# Designing a minibinder for dihydrofolate reductase

The target is dihydrofolate reductase from an Actinomycetota bacterium.

Target sequence: MKLSDIYDVNIILATDAKFGISLSGVIPWNISEDMQYFRVTTSTHGEDKQNILLMGRKTWEYMGRKSVLNGGRRILVITTHPERLPEGVLGARTVEEVGSILASLKDIHRVWVCGGRDIYNLFLSRGDYRMIYWNKIDADFGCDNRVFLMETAFICESSEFVVDKKTGKMVELLYYKTPVE

Starting binder sequence: MSKLSKEEILKFLAEFAYRAALAFLGDPEKLEKYKEELWEQFKEEYPEVTKEDFEKLFKEIIEKVKKEK

Predicted complex (target, then binder):
């Protein structure tokens, strides 16, 4: 069973031109709007509803250091050791356990898949999402960590281009859906 | 966490092939384009899988979905 059959599951990611997401455990681009876009997009919900941020442990630790996880969103970490998570952070070992946890929550607006590589590839390979919110940076940053994104597999709902004022890099903001379902 | 056995890699490949078959069985040009995109990314990440293994598994999954429809 896919979570996206029940919930509005969305993948949100930024990549370089080679589908890279990180280099040596850090995000190598300094695009100021990337984390702001993430925070605004994942915080948008109706009154009396909540969004769920679904991520691996390394991504959770990285985003915590960047202070992008504060305010208004429920965190669910996929990890082999959910018992090690602090109070108030939900943990699951499998997608099936994620489903059980989501069923115990009320008024879920959206579920946001936020990485890292293994979590992205898990949801992409399963087709377990409705939309992909993809910021594609038009540069090669030599990443050593990549996701599998077959553009042929997607239907473009909309796209736009922005130029990051700090770096001059072109960023394509892509909003894709799966043709299956 | 990121290191997979060859068996796990082939299962991962089969999942993408199954999704492609569901979406594009009636569109051979898109199916072939998807396969090419997948191979280009797959060969960089999993050098232990030969192109022959990849092509064989992809074809097997396509045929399986054809029979299910």
């Amino acid at each position: 069973m896919k979570l996206s059959d029940i919930y509005d599951v969305n993948i949100i990611l930024a990549t370089d031109a080679k589908f890279g997401i990180s280099l040596s455990g850090v995000i190598p681009w300094n695009i100021s709007e990337d984390m702001q876009y993430f925070r605004v997009t994942t915080s948008t919900h109706g009154e009396d509803k909540q969004n769920i941020l679904l991520m691996g442990r390394k991504t959770w630790e990285y985003m915590g250091r960047k202070s992008v996880l504060n305010g208004g969103r429920r965190i669910l970490v996929i990890t082999t050791h959910p018992e090690r998570l602090p109070e108030g952070v939900l943990g699951a070992r499998t997608v099936e356990e994620v489903g059980s946890i989501l069923a115990s929550l009320k008024d879920i607006h959206r579920v946001w898949v936020c990485g890292g590589r293994d979590i992205y590839n898990l949801f992409l390979s399963r087709g377990d999402y409705r939309m992909i919110y993809w910021n594609k940076i038009d540069a090669d940053f030599g990443c050593d960590n990549r996701v599998f994104l077959m553009e042929t597999a997607f239907i473009c709902e909309s796209s736009e281009f922005v130029v990051d004022k700090k770096t001059g890099k072109m960023v394509e903001l892509l909003y894709y859906k799966t043709p299956v379902e | 966490m990121s290191k997979l056995s060859k068996e796990e890699i082939l299962k991962f490949l089969a999942e993408f092939a199954y999704r492609a078959a569901l979406a594009f069985l009636g569109d051979p040009e898109k199916l072939e384009k998807y396969k090419e995109e997948l191979w280009e990314q797959f060969k960089e990440e999993y050098p232990e899988v030969t192109k022959e293994d990849f092509e064989k598994l992809f074809k097997e999954i396509i045929e399986k979905v054809k029979k299910e429809k």

All structures and outcomes here are computed, and none has been confirmed by experiment.

## F16L and F24Y

Problem: Which is predicted to bind more tightly, the F16L, F24Y variant or the starting design?

Solution: The starting design. In its first helix, Phe16 lies against the target's Leu124, Ser125, Phe148 and Met150, while Phe24 meets the target's Thr152, Ala153 and Pro179. With one ring removed and a hydroxyl added to the other, the binder cannot be placed reliably. Either substitution could be responsible.

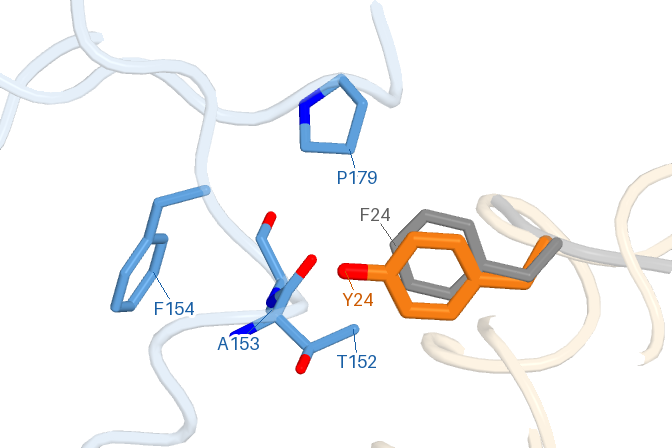
F24Y, laid onto the earlier design's pose, near Thr152, Ala153 and Pro179, with the old side chain gray, the new one orange and target residues blue. Dashes in these pictures mark polar contacts in a single prediction; the discussion ignores those that don't recur across predictions.

## S2G and F24W

Problem: Is the S2G, F24W variant predicted to be a better binder than the starting design?

Solution: No, a poorer one. The binder's Ser2 only grazes the target's Asp118, whereas tryptophan adds bulk where Phe24 rests on the target. The binding position is again uncertain. Both variants that enlarge Phe24 fare worse, hinting at limited room, but neither isolates that substitution.

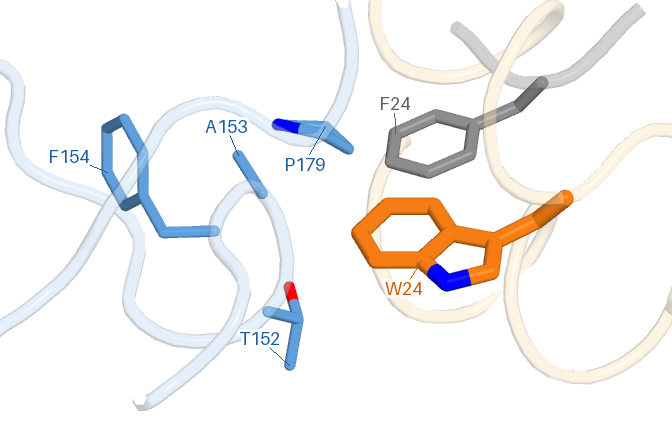
F24W beside the target's Thr152, Ala153 and Pro179.

## R19Q

Problem: How does predicted affinity change with R19Q?

Solution: It rises sharply. Arg19, in the binder's first helix, touches the target's Gly127 and Val180 but sits near the positive charge of the target's Lys2. Neutral glutamine keeps the Gly127 contact and hydrogen-bonds to the backbone of the target's Arg126. Relief of charge repulsion, with a polar group retained, probably helps. Elsewhere, the binder's Ala23 gains contact with the target's Pro179, and its Tyr34 leaves the target's Thr152. R19Q is carried forward.

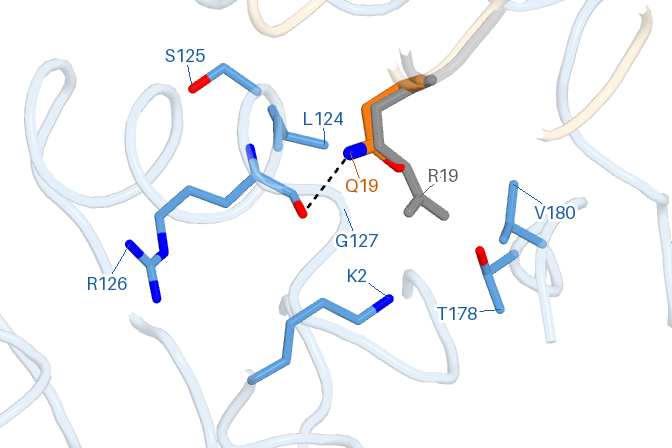
R19Q among the target's Lys2, Arg126, Gly127 and Val180.

## F16L

Problem: With F16L, is the binder expected to hold onto the target as well as the best design so far?

Solution: No, far less well. Of the target residues around the binder's Phe16, leucine keeps only Ser125, losing Leu124, Phe148 and Met150. The aromatic ring appears to span a hydrophobic patch that the smaller side chain cannot cover.

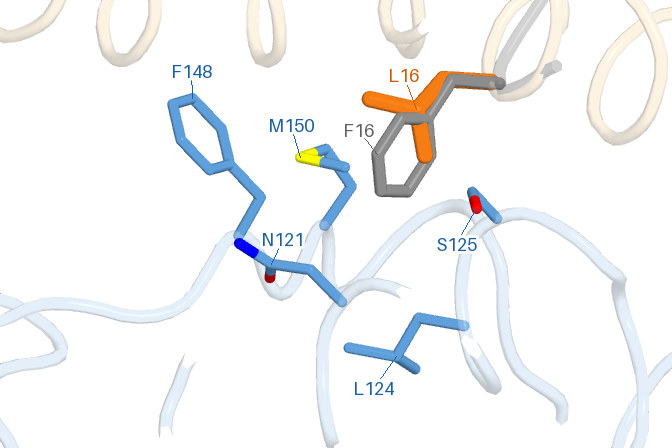
F16L with the target's Leu124, Ser125, Phe148 and Met150.

## Y34F

Problem: Does Y34F improve predicted binding over the best design so far?

Solution: No, it is a step back. Tyr34, in the binder's second helix, rests against the target's Met150 and Ala153, and so does phenylalanine. The hydroxyl seems useful, but the contacts do not show why.

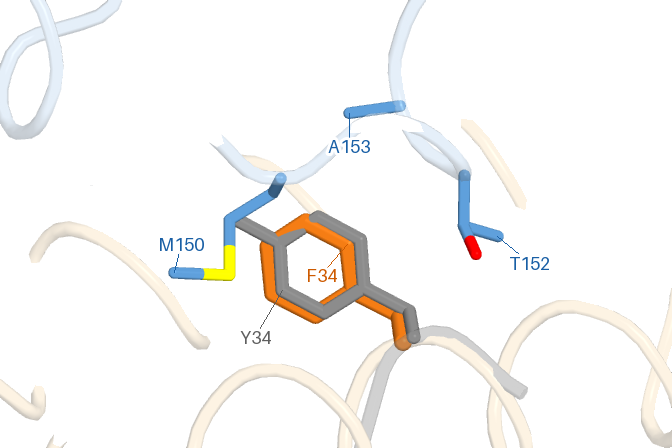
Y34F near the target's Met150, Thr152 and Ala153.

## A23R

Problem: Compare the A23R variant with the best design so far: which is predicted to bind more tightly?

Solution: The A23R variant. Ala23, in the binder's first helix, touches the target's Pro179. Arginine reaches the target's Ala153 and hydrogen-bonds to its backbone. A long side chain that donates hydrogen bonds suits an accessible backbone carbonyl, and this plausibly outweighs the lost contact between the binder's Leu22 and the target's Val180. A23R joins R19Q.

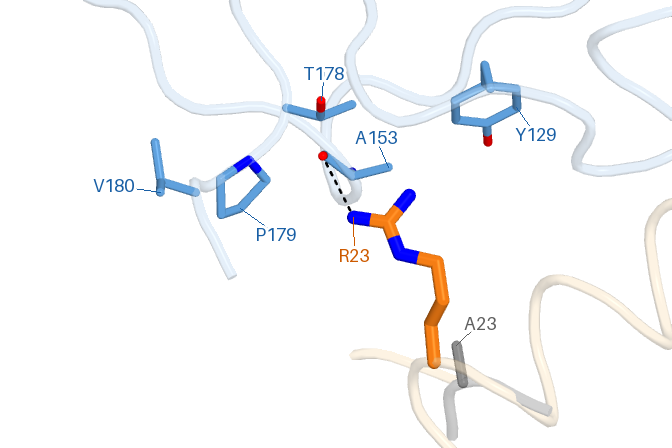
A23R with the target's Ala153, Pro179 and Val180.

## Y18K

Problem: Is the Y18K variant predicted to be a better binder than the best design so far?

Solution: No, it is poorer. Neither tyrosine nor lysine at this position in the binder's first helix makes lasting contact with the target. A hydrogen bond between the binder's Glu15 and the target's Ser125 disappears, so the effect may be indirect, though its cause is unclear.

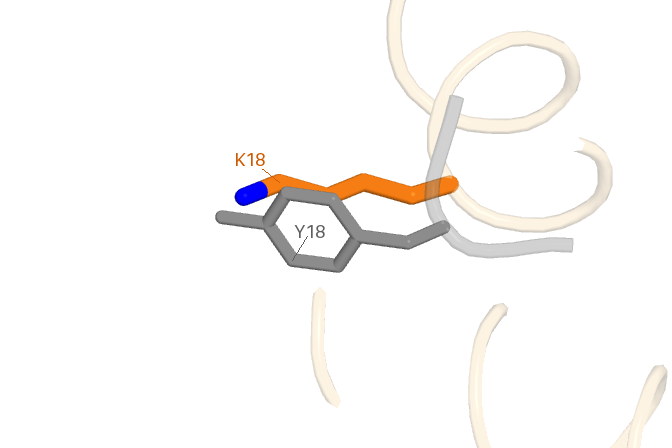
Y18K, with no target residue close enough to draw.

## L4K

Problem: What happens to predicted affinity with L4K?

Solution: It holds about steady. Position 4 lies in a loop near the start of the binder, where neither leucine nor lysine consistently meets the target. That probably explains why a charge is tolerated. The substitution is not kept.

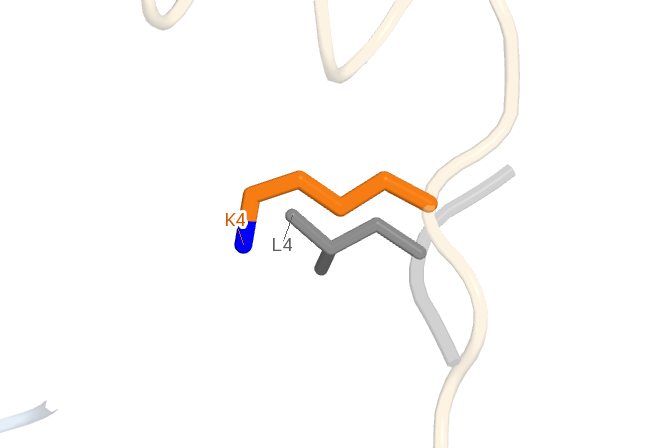
L4K, with no target residue near enough to be shown.

## F42M

Problem: Is the F42M variant expected to hold on as well as the best design so far?

Solution: No, its predicted hold is much weaker. Phe42, in the binder's second helix, sits against the target's Phe148. Methionine still touches that residue, but a flexible chain may be a poor replacement for a rigid, flat ring. The binder's Gln19 also loses contact with the target's Gly127.

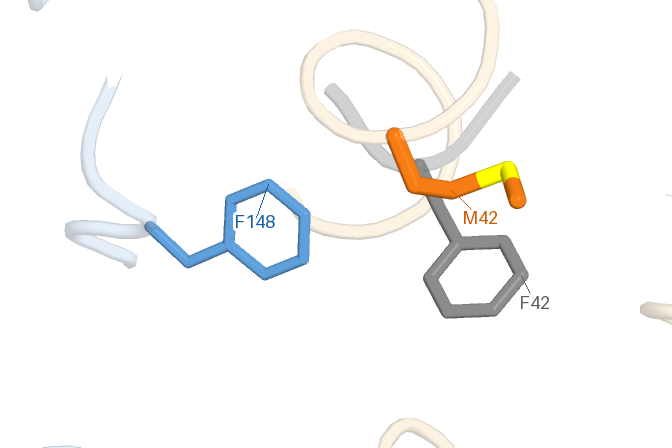
F42M next to the target's Phe148.

## Q41W

Problem: Does Q41W represent an improvement in predicted binding?

Solution: No, a large regression. Gln41, in the binder's second helix, lies against the target's Phe19 and Phe148 and hydrogen-bonds to the backbone of its Leu149. With tryptophan, no dependable arrangement of the complex emerges. The bulky ring probably crowds a site suited to a slender amide.

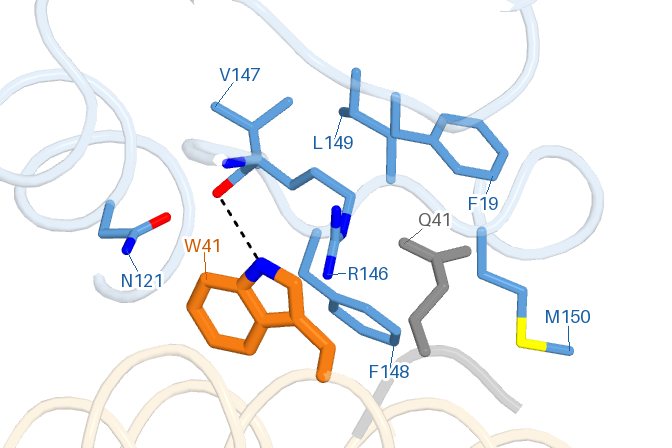
Q41W among the target's Phe19, Phe148 and Leu149.

## Q19M

Problem: Which has the tighter predicted binding, the Q19M variant or the best design so far?

Solution: The best design so far. Both glutamine and methionine at binder position 19 touch the target's Gly127, so the contacts do not explain the difference. Since both are neutral, avoiding charge is apparently only part of the story, and a polar amide may better suit the nearby target backbone.

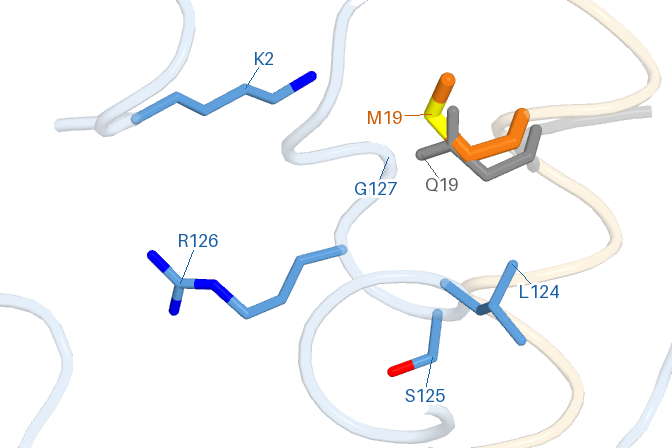
Q19M near the target's Lys2, Arg126 and Gly127.

## E15Y and E37A

Problem: Is the E15Y, E37A variant predicted to be a better binder than the best design so far?

Solution: No, a far poorer one, and its placement on the target is uncertain. The binder's Glu15 hydrogen-bonds to the target's Ser125. Its Glu37, in the second helix, lies against the target's Met150 and hydrogen-bonds to the target's Thr152 and to the backbone at Glu151 and Thr152. Alanine cannot supply that network, a likely cost, although the new tyrosine may also contribute.

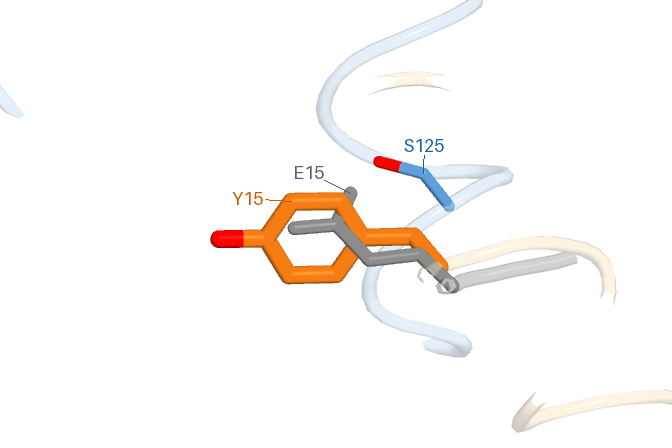
E15Y beside the target's Ser125.

## R23H and F42W

Problem: How does predicted affinity respond to R23H together with F42W?

Solution: It falls steeply. The binder's Arg23 bonds to the target's Ala153 backbone, and its Phe42 meets the target's Phe148. The variant yields no trustworthy model of the complex. Histidine may be too short and tryptophan too large, but their effects cannot be separated.

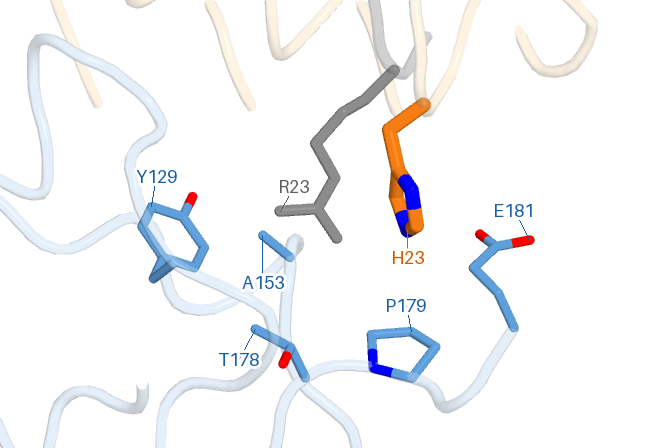
R23H near the target's Ala153, Thr178 and Pro179.

## F12L and E15G

Problem: Is the F12L, E15G variant expected to hold on as well as the best design so far?

Solution: Yes, and even better. In the binder's first helix, Phe12 rests on the target's Asn121, Ser125 and Phe148, and Glu15 hydrogen-bonds to Ser125. Leucine and glycine only brush those same partners. Smaller side chains might let the helix settle more comfortably, but the contacts do not explain the gain, and neither substitution can take the credit alone. The Ser125 bond appears dispensable in this combination. Both substitutions are carried forward.

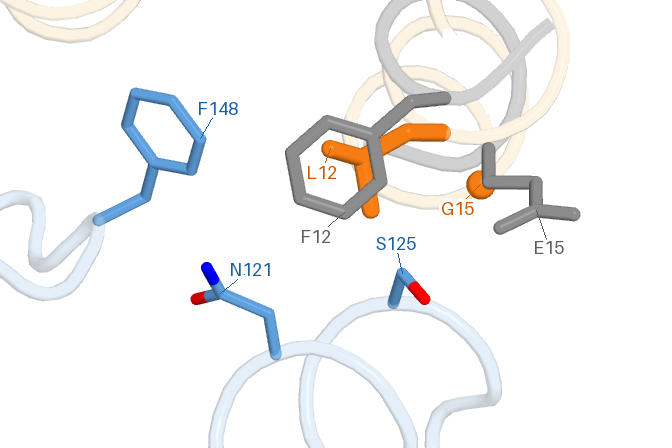
F12L and E15G facing the target's Asn121, Ser125 and Phe148.

## Q19H and Y34L

Problem: Does the Q19H, Y34L variant improve predicted binding over the best design so far?

Solution: No, it is a major setback. The binder's Gln19 touches the target's Gly127, whereas histidine hydrogen-bonds to the target backbone at Arg126 and Gly127. The binder's Tyr34 touches the target's Met150, and leucine adds Thr152 and Ala153. The binder's Arg23 and Glu37 gain contacts too.

However, the binder's Phe16 loses the target's Met150, and its Phe24 loses the target's Thr152. Those losses may outweigh the additions, though which substitution causes them is unresolved. New contacts alone do not guarantee a better prediction.

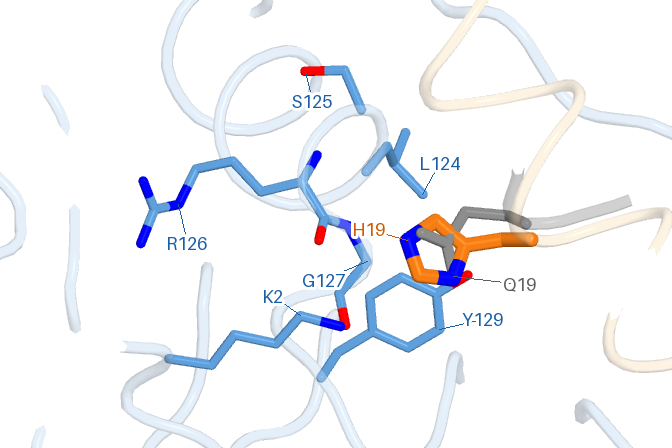
Q19H beside the target's Lys2, Arg126 and Gly127.

## The resulting design

The best design overall carries F12L, E15G, R19Q and A23R. It is predicted to bind far better than the starting design, and its interface is modelled with confidence.

Final binder sequence: MSKLSKEEILKLLAGFAYQAALRFLGDPEKLEKYKEELWEQFKEEYPEVTKEDFEKLFKEIIEKVKKEK

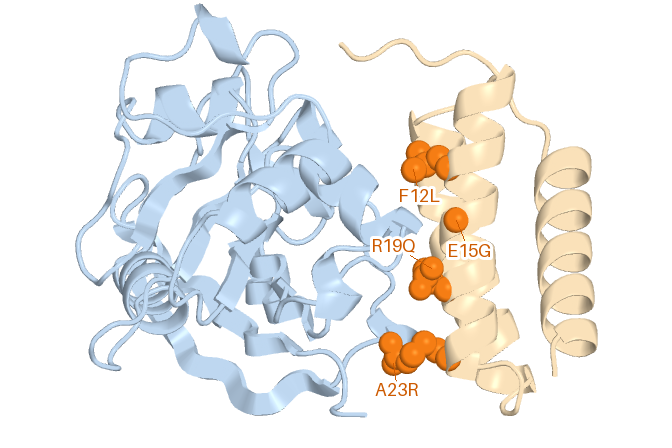
The whole final complex, with the target pale blue, the binder pale orange and side chains that differ from the start as orange spheres.

## What this target wants from a binder

The predictions favor hydrophobic coverage of the target's Phe148 and Met150. The binder's Phe16 and Phe42 matter clearly, since replacing their rings with leucine and methionine, respectively, is very costly. Its Phe24, Tyr34 and Leu38 extend the coverage along the target's Met150, Thr152 and Ala153, with tyrosine preferred to phenylalanine at position 34.

Around this core, the models favor polar side chains that reach the target's backbone: the binder's Gln41 to Leu149, Glu37 to Glu151 and Thr152, and Arg23 to Ala153. The binder's Glu45 also forms a salt bridge with the target's Arg117, though no variant tests it. Binder position 19 does best with neutral, polar glutamine, and smaller residues at 12 and 15 are favored as a pair.

The predictions argue against arginine at binder position 19, near the target's Lys2, against tryptophan at 41, and against lysine at 18 despite its lack of steady contact. Larger rings at 24 or 42 and the removal of Glu37 also look risky, although that evidence comes only from paired substitutions.